User: The target is a CZB domain-containing protein from Alphaproteobacteria, possibly just one domain of it: MHERDLLAQVQAAIGAHGAWKLKLSTAVSTGRSDDEPASVCRDDLCRFGVWLHGPDIDPATRESKPYQVIRRLHAEFHQCAGAVLDLVKRGDQARARAFLEGEYTDRSATLIRALTLWKSELQAASELA

The starting design is a 77-residue minibinder: NEAEEIIEELKKLIKSILDKFYDKIEENTDKKNRRRSKENKGNEEEEDEEEEEELEMVMKFMKFIFKLIKKLKKKLQ

Predicted complex (target, then binder):
């Protein structure tokens, strides 16, 4: 695996997953979403998730601490995003708002922190080459 | 040579520090999951602030070490 490909995937993941708060906030405010909770809660349908679960990642990366931790945090992020949408679809906007501002925000921030550290490590390592 | 050994030791050091930080993230996530189960909110906000501060320190230290490694490699050439 090329380290440039790994860095590119991690960098894209930060942007993609950072944008979900606005999308979910809009869904909570309007009571509507084109996204399905059953799909959003899965960690293997987004571009980053397809890559994480796909065959392109070399064994050393699969066994690395950042990969293992981020794979877990990414799954937990999607579970929370799906839970927000489920509450929206049930018409429980008060609980959806509370969950969005509480647990979802915590898990989103945690995932972004881990991805940011991994991106920084990969960038620094690539500059040594 | 000794300079290359120092560079490899610095790389091992930063990897160890980074791996320990990822372990802390998982441990804190596990603590939060247990608290939500028990319906008690302890000091989660304080722990989040600590983790964010630690992340900033770890990233600064990592950047410093990689800059040092880069300077050492440059002087060896």
């Amino acid at each position: 695996m090329h380290e440039r490909d790994l860095l590119a995937q991690v960098q894209a993941a930060i942007g993609a997953h950072g944008a979900w708060k606005l999308k979910l906030s809009t869904a909570v405010s309007t009571g509507r979403s084109d996204d399905e909770p059953a799909s959003v809660c899965r960690d293997d349908l987004c571009r980053f998730g397809v890559w994480l679960h796909g065959p392109d990642i070399d064994p050393a990366t699969r066994e690395s601490k950042p990969y293992q931790v981020i794979r877990r945090l990414h799954a937990e992020f999607h579970q929370c995003a799906g839970a927000v949408l489920d509450l929206v679809k049930r018409g429980d906007q008060a609980r959806a708002r509370a969950f969005l501002e509480g647990e979802y925000t915590d898990r989103s921030a945690t995932l972004i922190r881990a991805l940011t550290l991994w991106k920084s490590e990969l960038q620094a390592a690539s500059e040594l080459a | 040579n000794e300079a290359e050994e120092i560079i490899e030791e610095l790389k091992k050091l930063i990897k160890s520090i980074l791996d320990k930080f990822y372990d802390k993230i998982e441990e804190n996530t596990d603590k939060k999951n247990r608290r939500r189960s028990k319906e008690n909110k302890g000091n989660e906000e304080e722990e989040d602030e600590e983790e964010e501060e630690e992340l900033e320190m770890v990233m600064k230290f990592m950047k410093f070490i990689f800059k040092l490694i880069k300077k050492l490699k440059k002087k060896l050439q």

Where do they meet?

Expert: Two binder helices lie against a helical face of the target, formed by residues from K65 to E76 and from E101 to L128. All structures and binding changes here are computed, and none is confirmed by measurement. Each mutant is compared with the baseline, the best design so far.

User: In each pair I name the binder's residue first. E51 forms a salt bridge with the target's R113, and F66 packs against A124, A125 and L128. Suppose E51S+F66R were introduced. What would happen to binding?

Expert: Probably little change, so the baseline stays. S51 only grazes R113, while R66 pairs with the target's E121 and still reaches A124 and L128. One salt bridge may make up for the other.

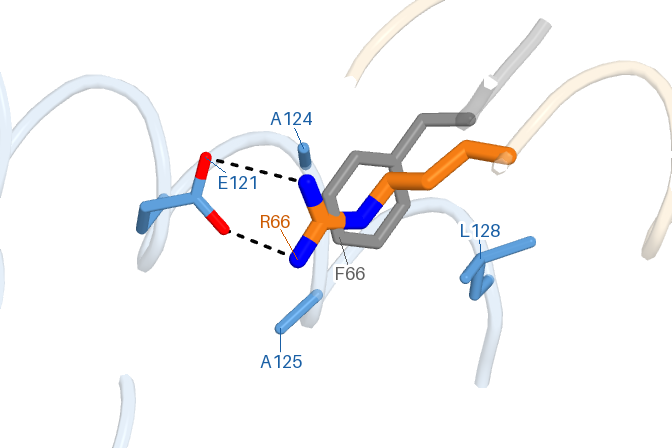
F66R near the target's E121, A124, A125 and L128, with the old side chain gray, the new one orange and target residues blue. Each close-up shows one of several predicted models, with close polar atoms joined by dashes; the text goes by what most predictions agree on, which may be fewer bonds.

User: F21 rests on the target's L117, and K73 hydrogen-bonds to the backbone of L128. Claim: F21P+K73N binds better than the baseline. Agree or disagree?

Expert: Disagree; it is predicted to bind far worse, with no reliable pose. Proline probably disrupts the first helix, though the two mutations aren't separated.

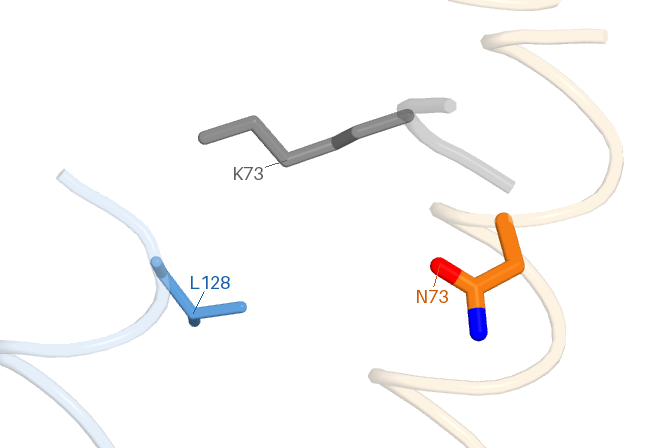
K73N overlaid on the baseline pose, beside the target's L128.

User: I69, in the second helix, touches the target's L128. Rate I69L as positive, negative or null for affinity.

Expert: Null, most likely. Leucine meets L128 too, so either hydrophobic side chain seems to serve.

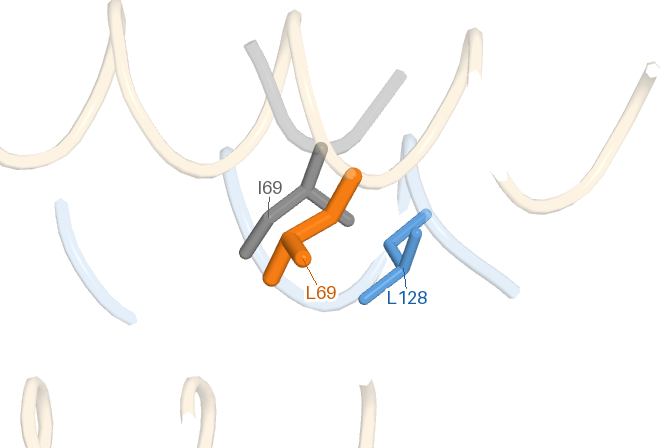
I69L beside the target's L128.

User: M62 lies against the target's S120 and E121, a turn from F66 on its alanine and leucine patch. What would M62I+F66D do?

Expert: Binding would probably weaken greatly. I62 hardly reaches L117 and S120, while D66 keeps only A124 and sits near the negative E127. Lost packing and charge repulsion could both contribute.

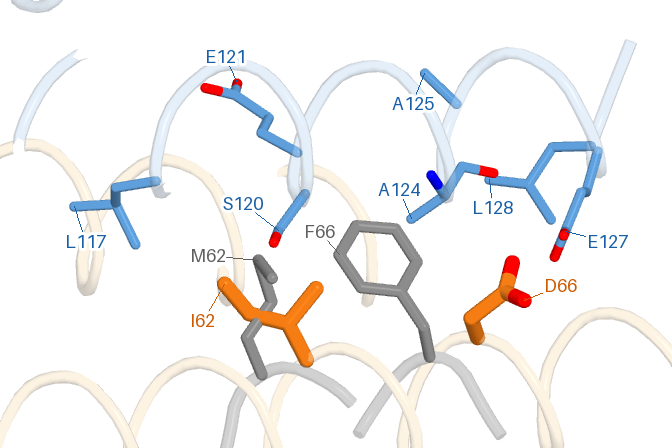
M62I+F66D with the target's S120, E121, A124 and E127.

User: K11 has no lasting target contact, while F66 covers A124, A125 and L128. Claim: K11L+F66L improves on the baseline. Agree?

Expert: Disagree; predicted binding is worse. L11 reaches L128, but L66 moves to S120 and E121, and the binder's I25 loses A114. The binder appears to settle in a less favorable position.

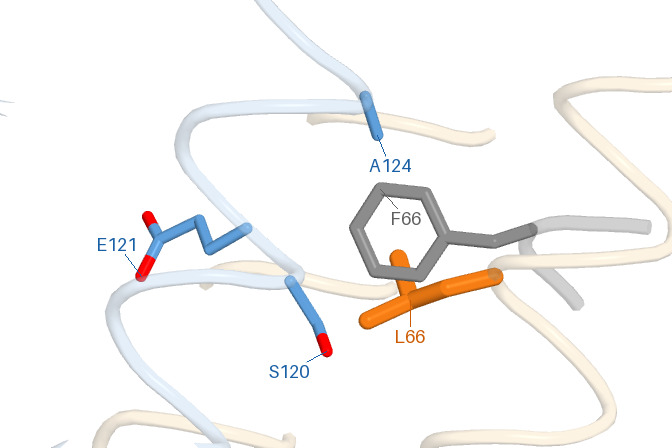
F66L near the target's S120, E121 and A124, with the old binder overlaid on the new pose.

User: Y22 packs against the target's K65, P66, V69, A114 and L117, and hydrogen-bonds to the backbone of A114 and W118. E51 pairs with R113. How would you rate Y22D+E51Q?

Expert: Most likely strongly negative, and no dependable pose emerges. Since E51 could be replaced in an earlier mutant, I suspect the exchange of a large ring for a small charged group in a largely hydrophobic pocket.

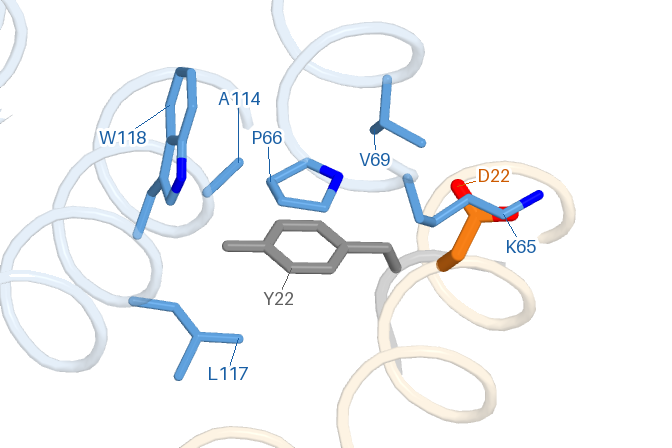
Y22D overlaid on the baseline pose, among the target's K65, P66, V69, A114, L117 and W118.

User: Suppose F66L came alone, replacing the ring on A124, A125 and L128. What then?

Expert: Probably little change in binding. L66 keeps L128, which may be enough. The predicted loss with K11L+F66L therefore seems to come from K11L or the combination.

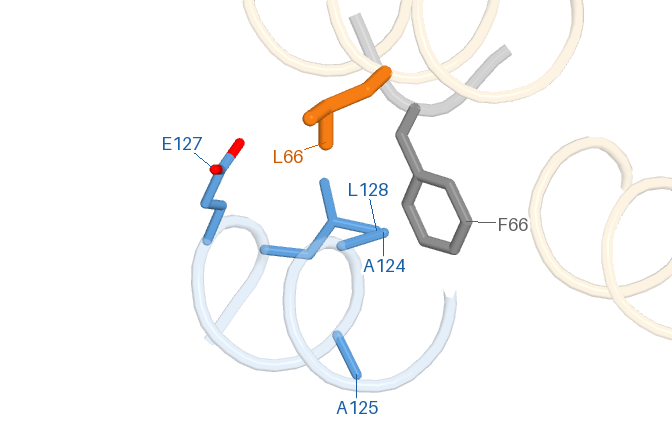
F66L with the target's A124, A125, E127 and L128.

User: Y22 bridges the target's V69 and L117 sides. Claim: Y22S is a better binder than the baseline. Agree?

Expert: Disagree; it is expected to bind far worse, and the pose becomes uncertain. This single mutation marks Y22 as an anchor. Serine has a hydroxyl too, but presumably can neither fill the pocket nor reach the backbone.

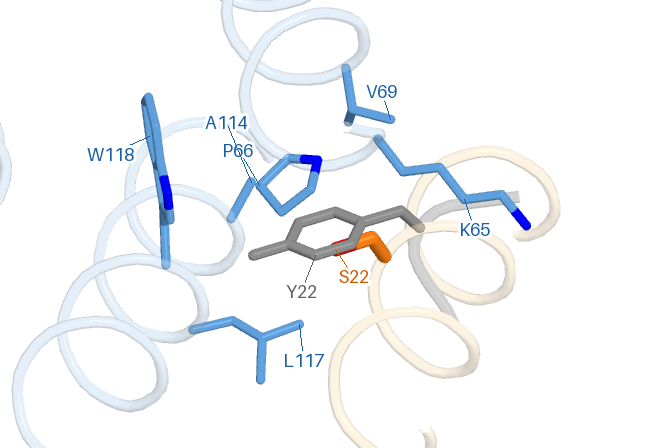
Y22S among the target's K65, P66, V69, A114, L117 and W118.

User: T29, in the first helix, only brushes the target's R72, L73, E76, R107 and T110. Positive, negative or null for T29N?

Expert: Positive, most likely, and this mutant becomes the baseline. N29 hydrogen-bonds to E76. Its amide extends farther than threonine's hydroxyl and can both donate and accept hydrogen bonds, which probably suits this polar patch.

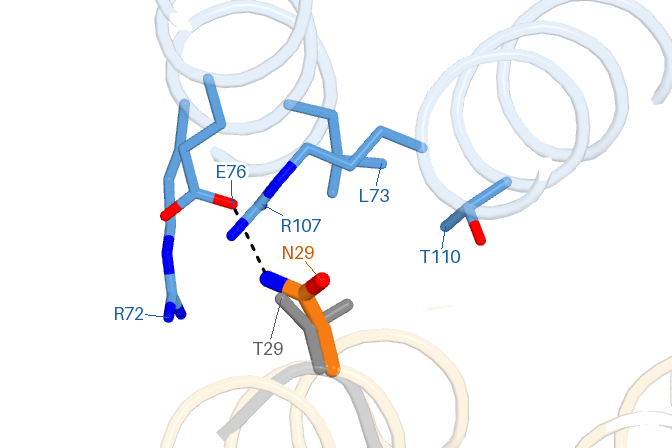
T29N among the target's R72, L73, E76, R107 and T110.

User: E26 now forms salt bridges with the target's K65 and R72 and touches V69, while N33 hydrogen-bonds to R107. What would happen with E26L+N33K?

Expert: Binding would likely improve, so both join T29N in the baseline. L26 packs against V69 and L73. K33 pairs with E76 and lies along R107, though it also nears the positive R72. Hydrophobic cover and the new charge pair apparently outweigh the lost bridges, but neither mutation can take sole credit.

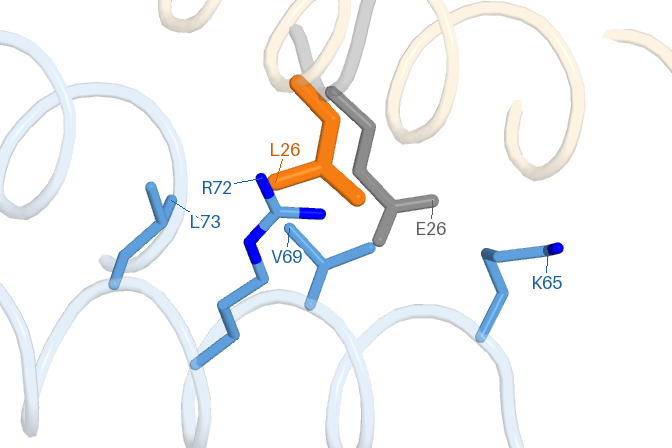
E26L with the target's K65, V69, R72 and L73.

User: E51 pairs with and packs against the target's R113, and L55 touches R113 and L117. Claim: E51N+L55H beats the baseline. Agree?

Expert: Disagree; it is modelled as binding worse. N51 loses steady contact, and H55 stays on R113, bonding to its backbone, but leaves L117. That bond probably can't repay the combined loss of a salt bridge and hydrophobic packing.

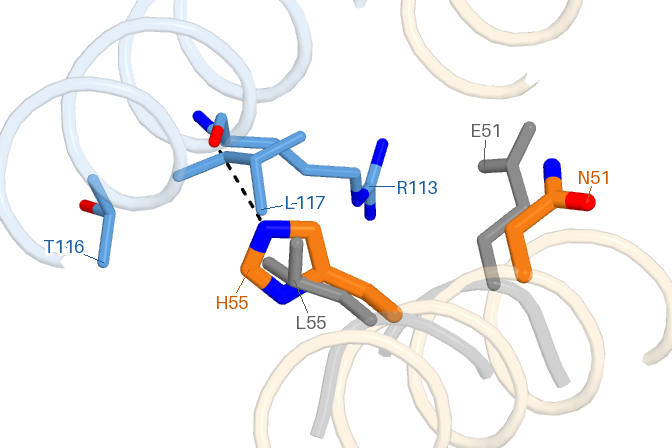
E51N+L55H near the target's R113, T116 and L117.

User: D48 just skims the target's R113, and F61 has no consistent contact. What is your rating for D48H+F61E?

Expert: Most likely null for affinity. H48 hydrogen-bonds to R113 and E61 stays off the target. Elsewhere, small gains and losses of contact may cancel.

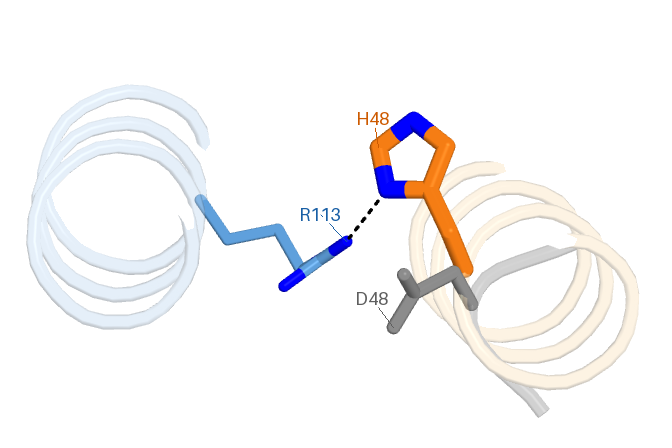
D48H beside the target's R113.

User: K32 lies against the target's D106, near the like-charged R113. Suppose it became leucine, K32L. How would binding respond?

Expert: It would probably weaken. L32 still touches D106, but the binder's N29 loses a hydrogen bond to T110 and its Y22 loses V69. An acidic neighbor may suit lysine better, even with R113 nearby.

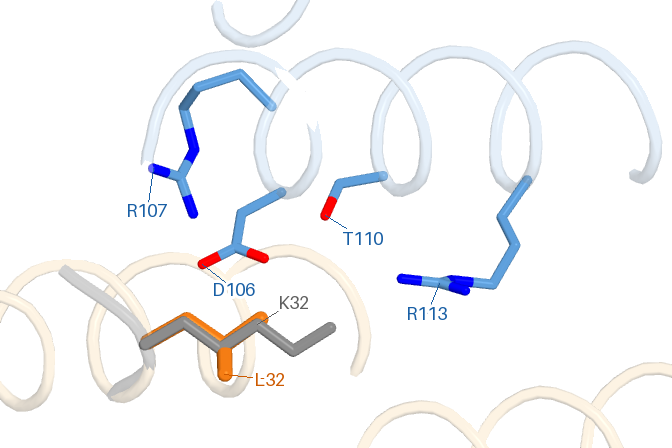
K32L with the target's D106, R107, T110 and R113.

User: D30 forms a salt bridge with the target's R72, and K73 now scarcely reaches L128. Claim: D30E+K73M binds better. Agree?

Expert: Disagree; the prediction is about equal. E30 keeps the bridge, though it approaches the negative E76, and M73 remains marginal. The main interaction survives, which may be why little changes.

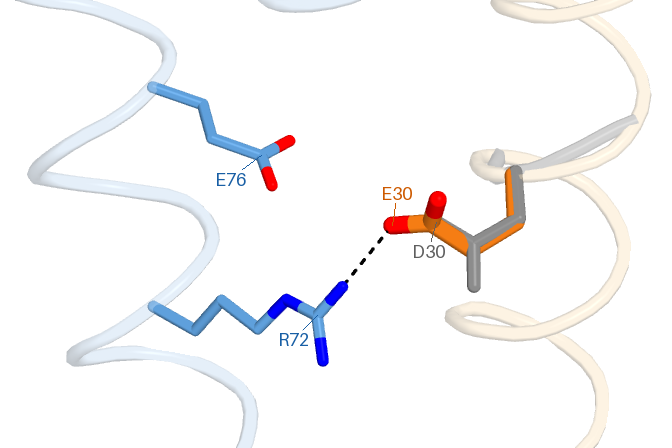
D30E with the target's R72 and E76.

User: Rate D48H alone, where the aspartate makes only glancing contact with R113.

Expert: Null, most likely. H48 hydrogen-bonds to the target's D106 and R113 and packs against D106. These contacts don't explain the flat result, though exposed hydrogen bonds often just replace bonds to water.

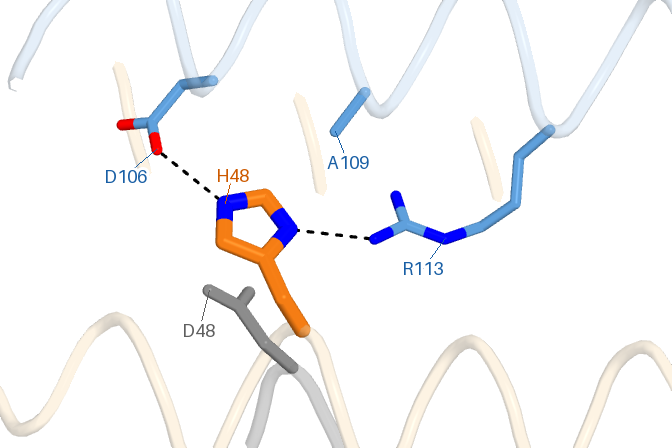
D48H with the target's D106, A109 and R113.

User: In this baseline, F66 rests on the target's A124 and A125. What would F66Y do to binding?

Expert: Probably very little. Y66 keeps both alanines and adds L128, so the ring seems to do much the same job with a hydroxyl attached.

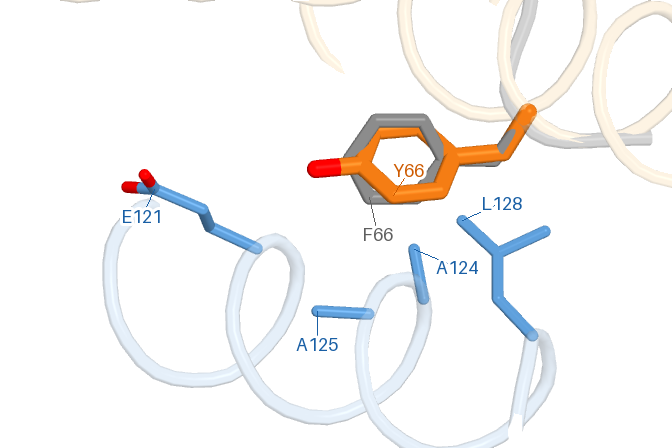
F66Y near the target's E121, A124, A125 and L128.

User: D19 sits against the target's K65. Claim: D19E is the better binder. Agree?

Expert: Disagree; computed binding is about the same. E19 has the same charge and the same partner, so the extra length seems immaterial.

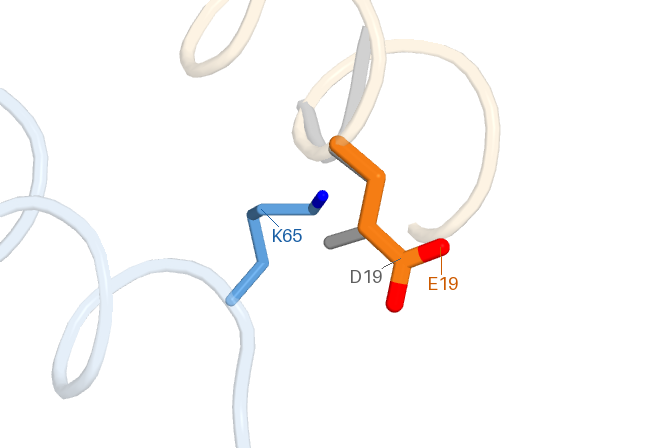
D19E beside the target's K65.

User: L18 packs against the target's L117 and E121, and D30 pairs with R72. How do you rate L18H+D30Y?

Expert: Strongly negative, most likely, with no trustworthy pose. The mutant puts a polar ring beside the Y22 anchor and removes the acid facing R72. Either could be responsible.

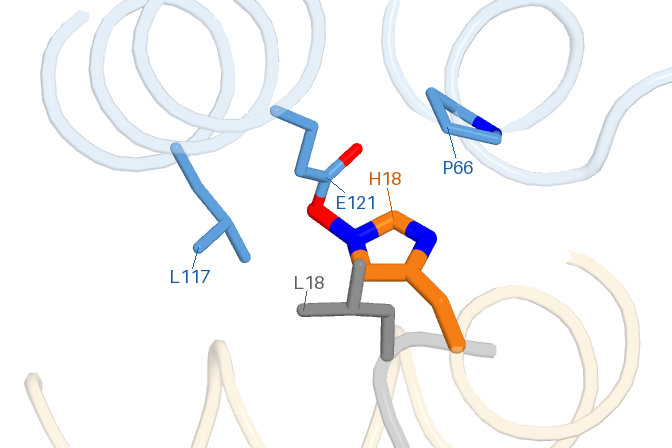
L18H with the target's P66, L117 and E121.

User: Which design comes out best?

Expert: The one carrying E26L+T29N+N33K, which is predicted to bind far better than the start, with a confidently modelled interface: NEAEEIIEELKKLIKSILDKFYDKILENNDKKKRRRSKENKGNEEEEDEEEEEELEMVMKFMKFIFKLIKKLKKKLQ

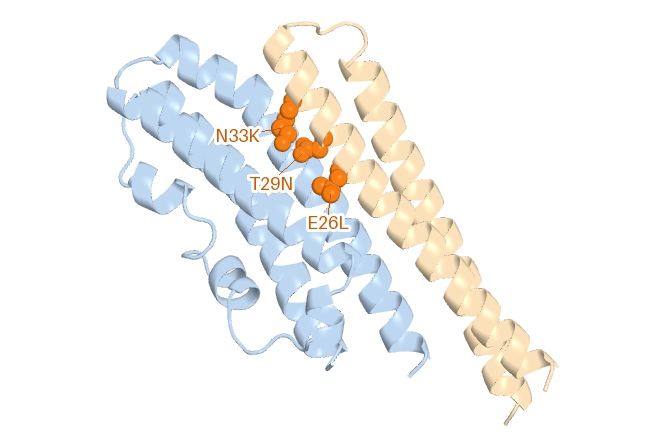
The final complex, with the target pale blue, the binder pale orange and side chains that differ from the start as orange spheres.

User: So what does this target want from a binder?

Expert: The predictions favor a tyrosine anchor at binder position 22, between the target's P66, V69 and L117. Around it, hydrophobic L18, F21, I25, L55, M59 and M62 cover the target's A114 to E121 stretch, although none is tested alone.

They also favor asparagine at 29 for the polar patch of E76, R107 and T110, and, as a pair, leucine at 26 over V69 and L73 with lysine at 33 facing E76. Lysine beats leucine at 32, beside D106. The best design keeps acids at 23, 30, 51 and 52, opposite the target's K65, R72 and R113. Positions 19, 48, 66 and 69 tolerate the single replacements tried, without predicted gain.

Above all, the predictions argue against a small residue at 22. More tentatively, since these come from paired mutations, avoid proline in the first helix, histidine at 18 or 55, aspartate at 66, and leucine at 11, and be wary of shortening M62 or removing the acid at 30.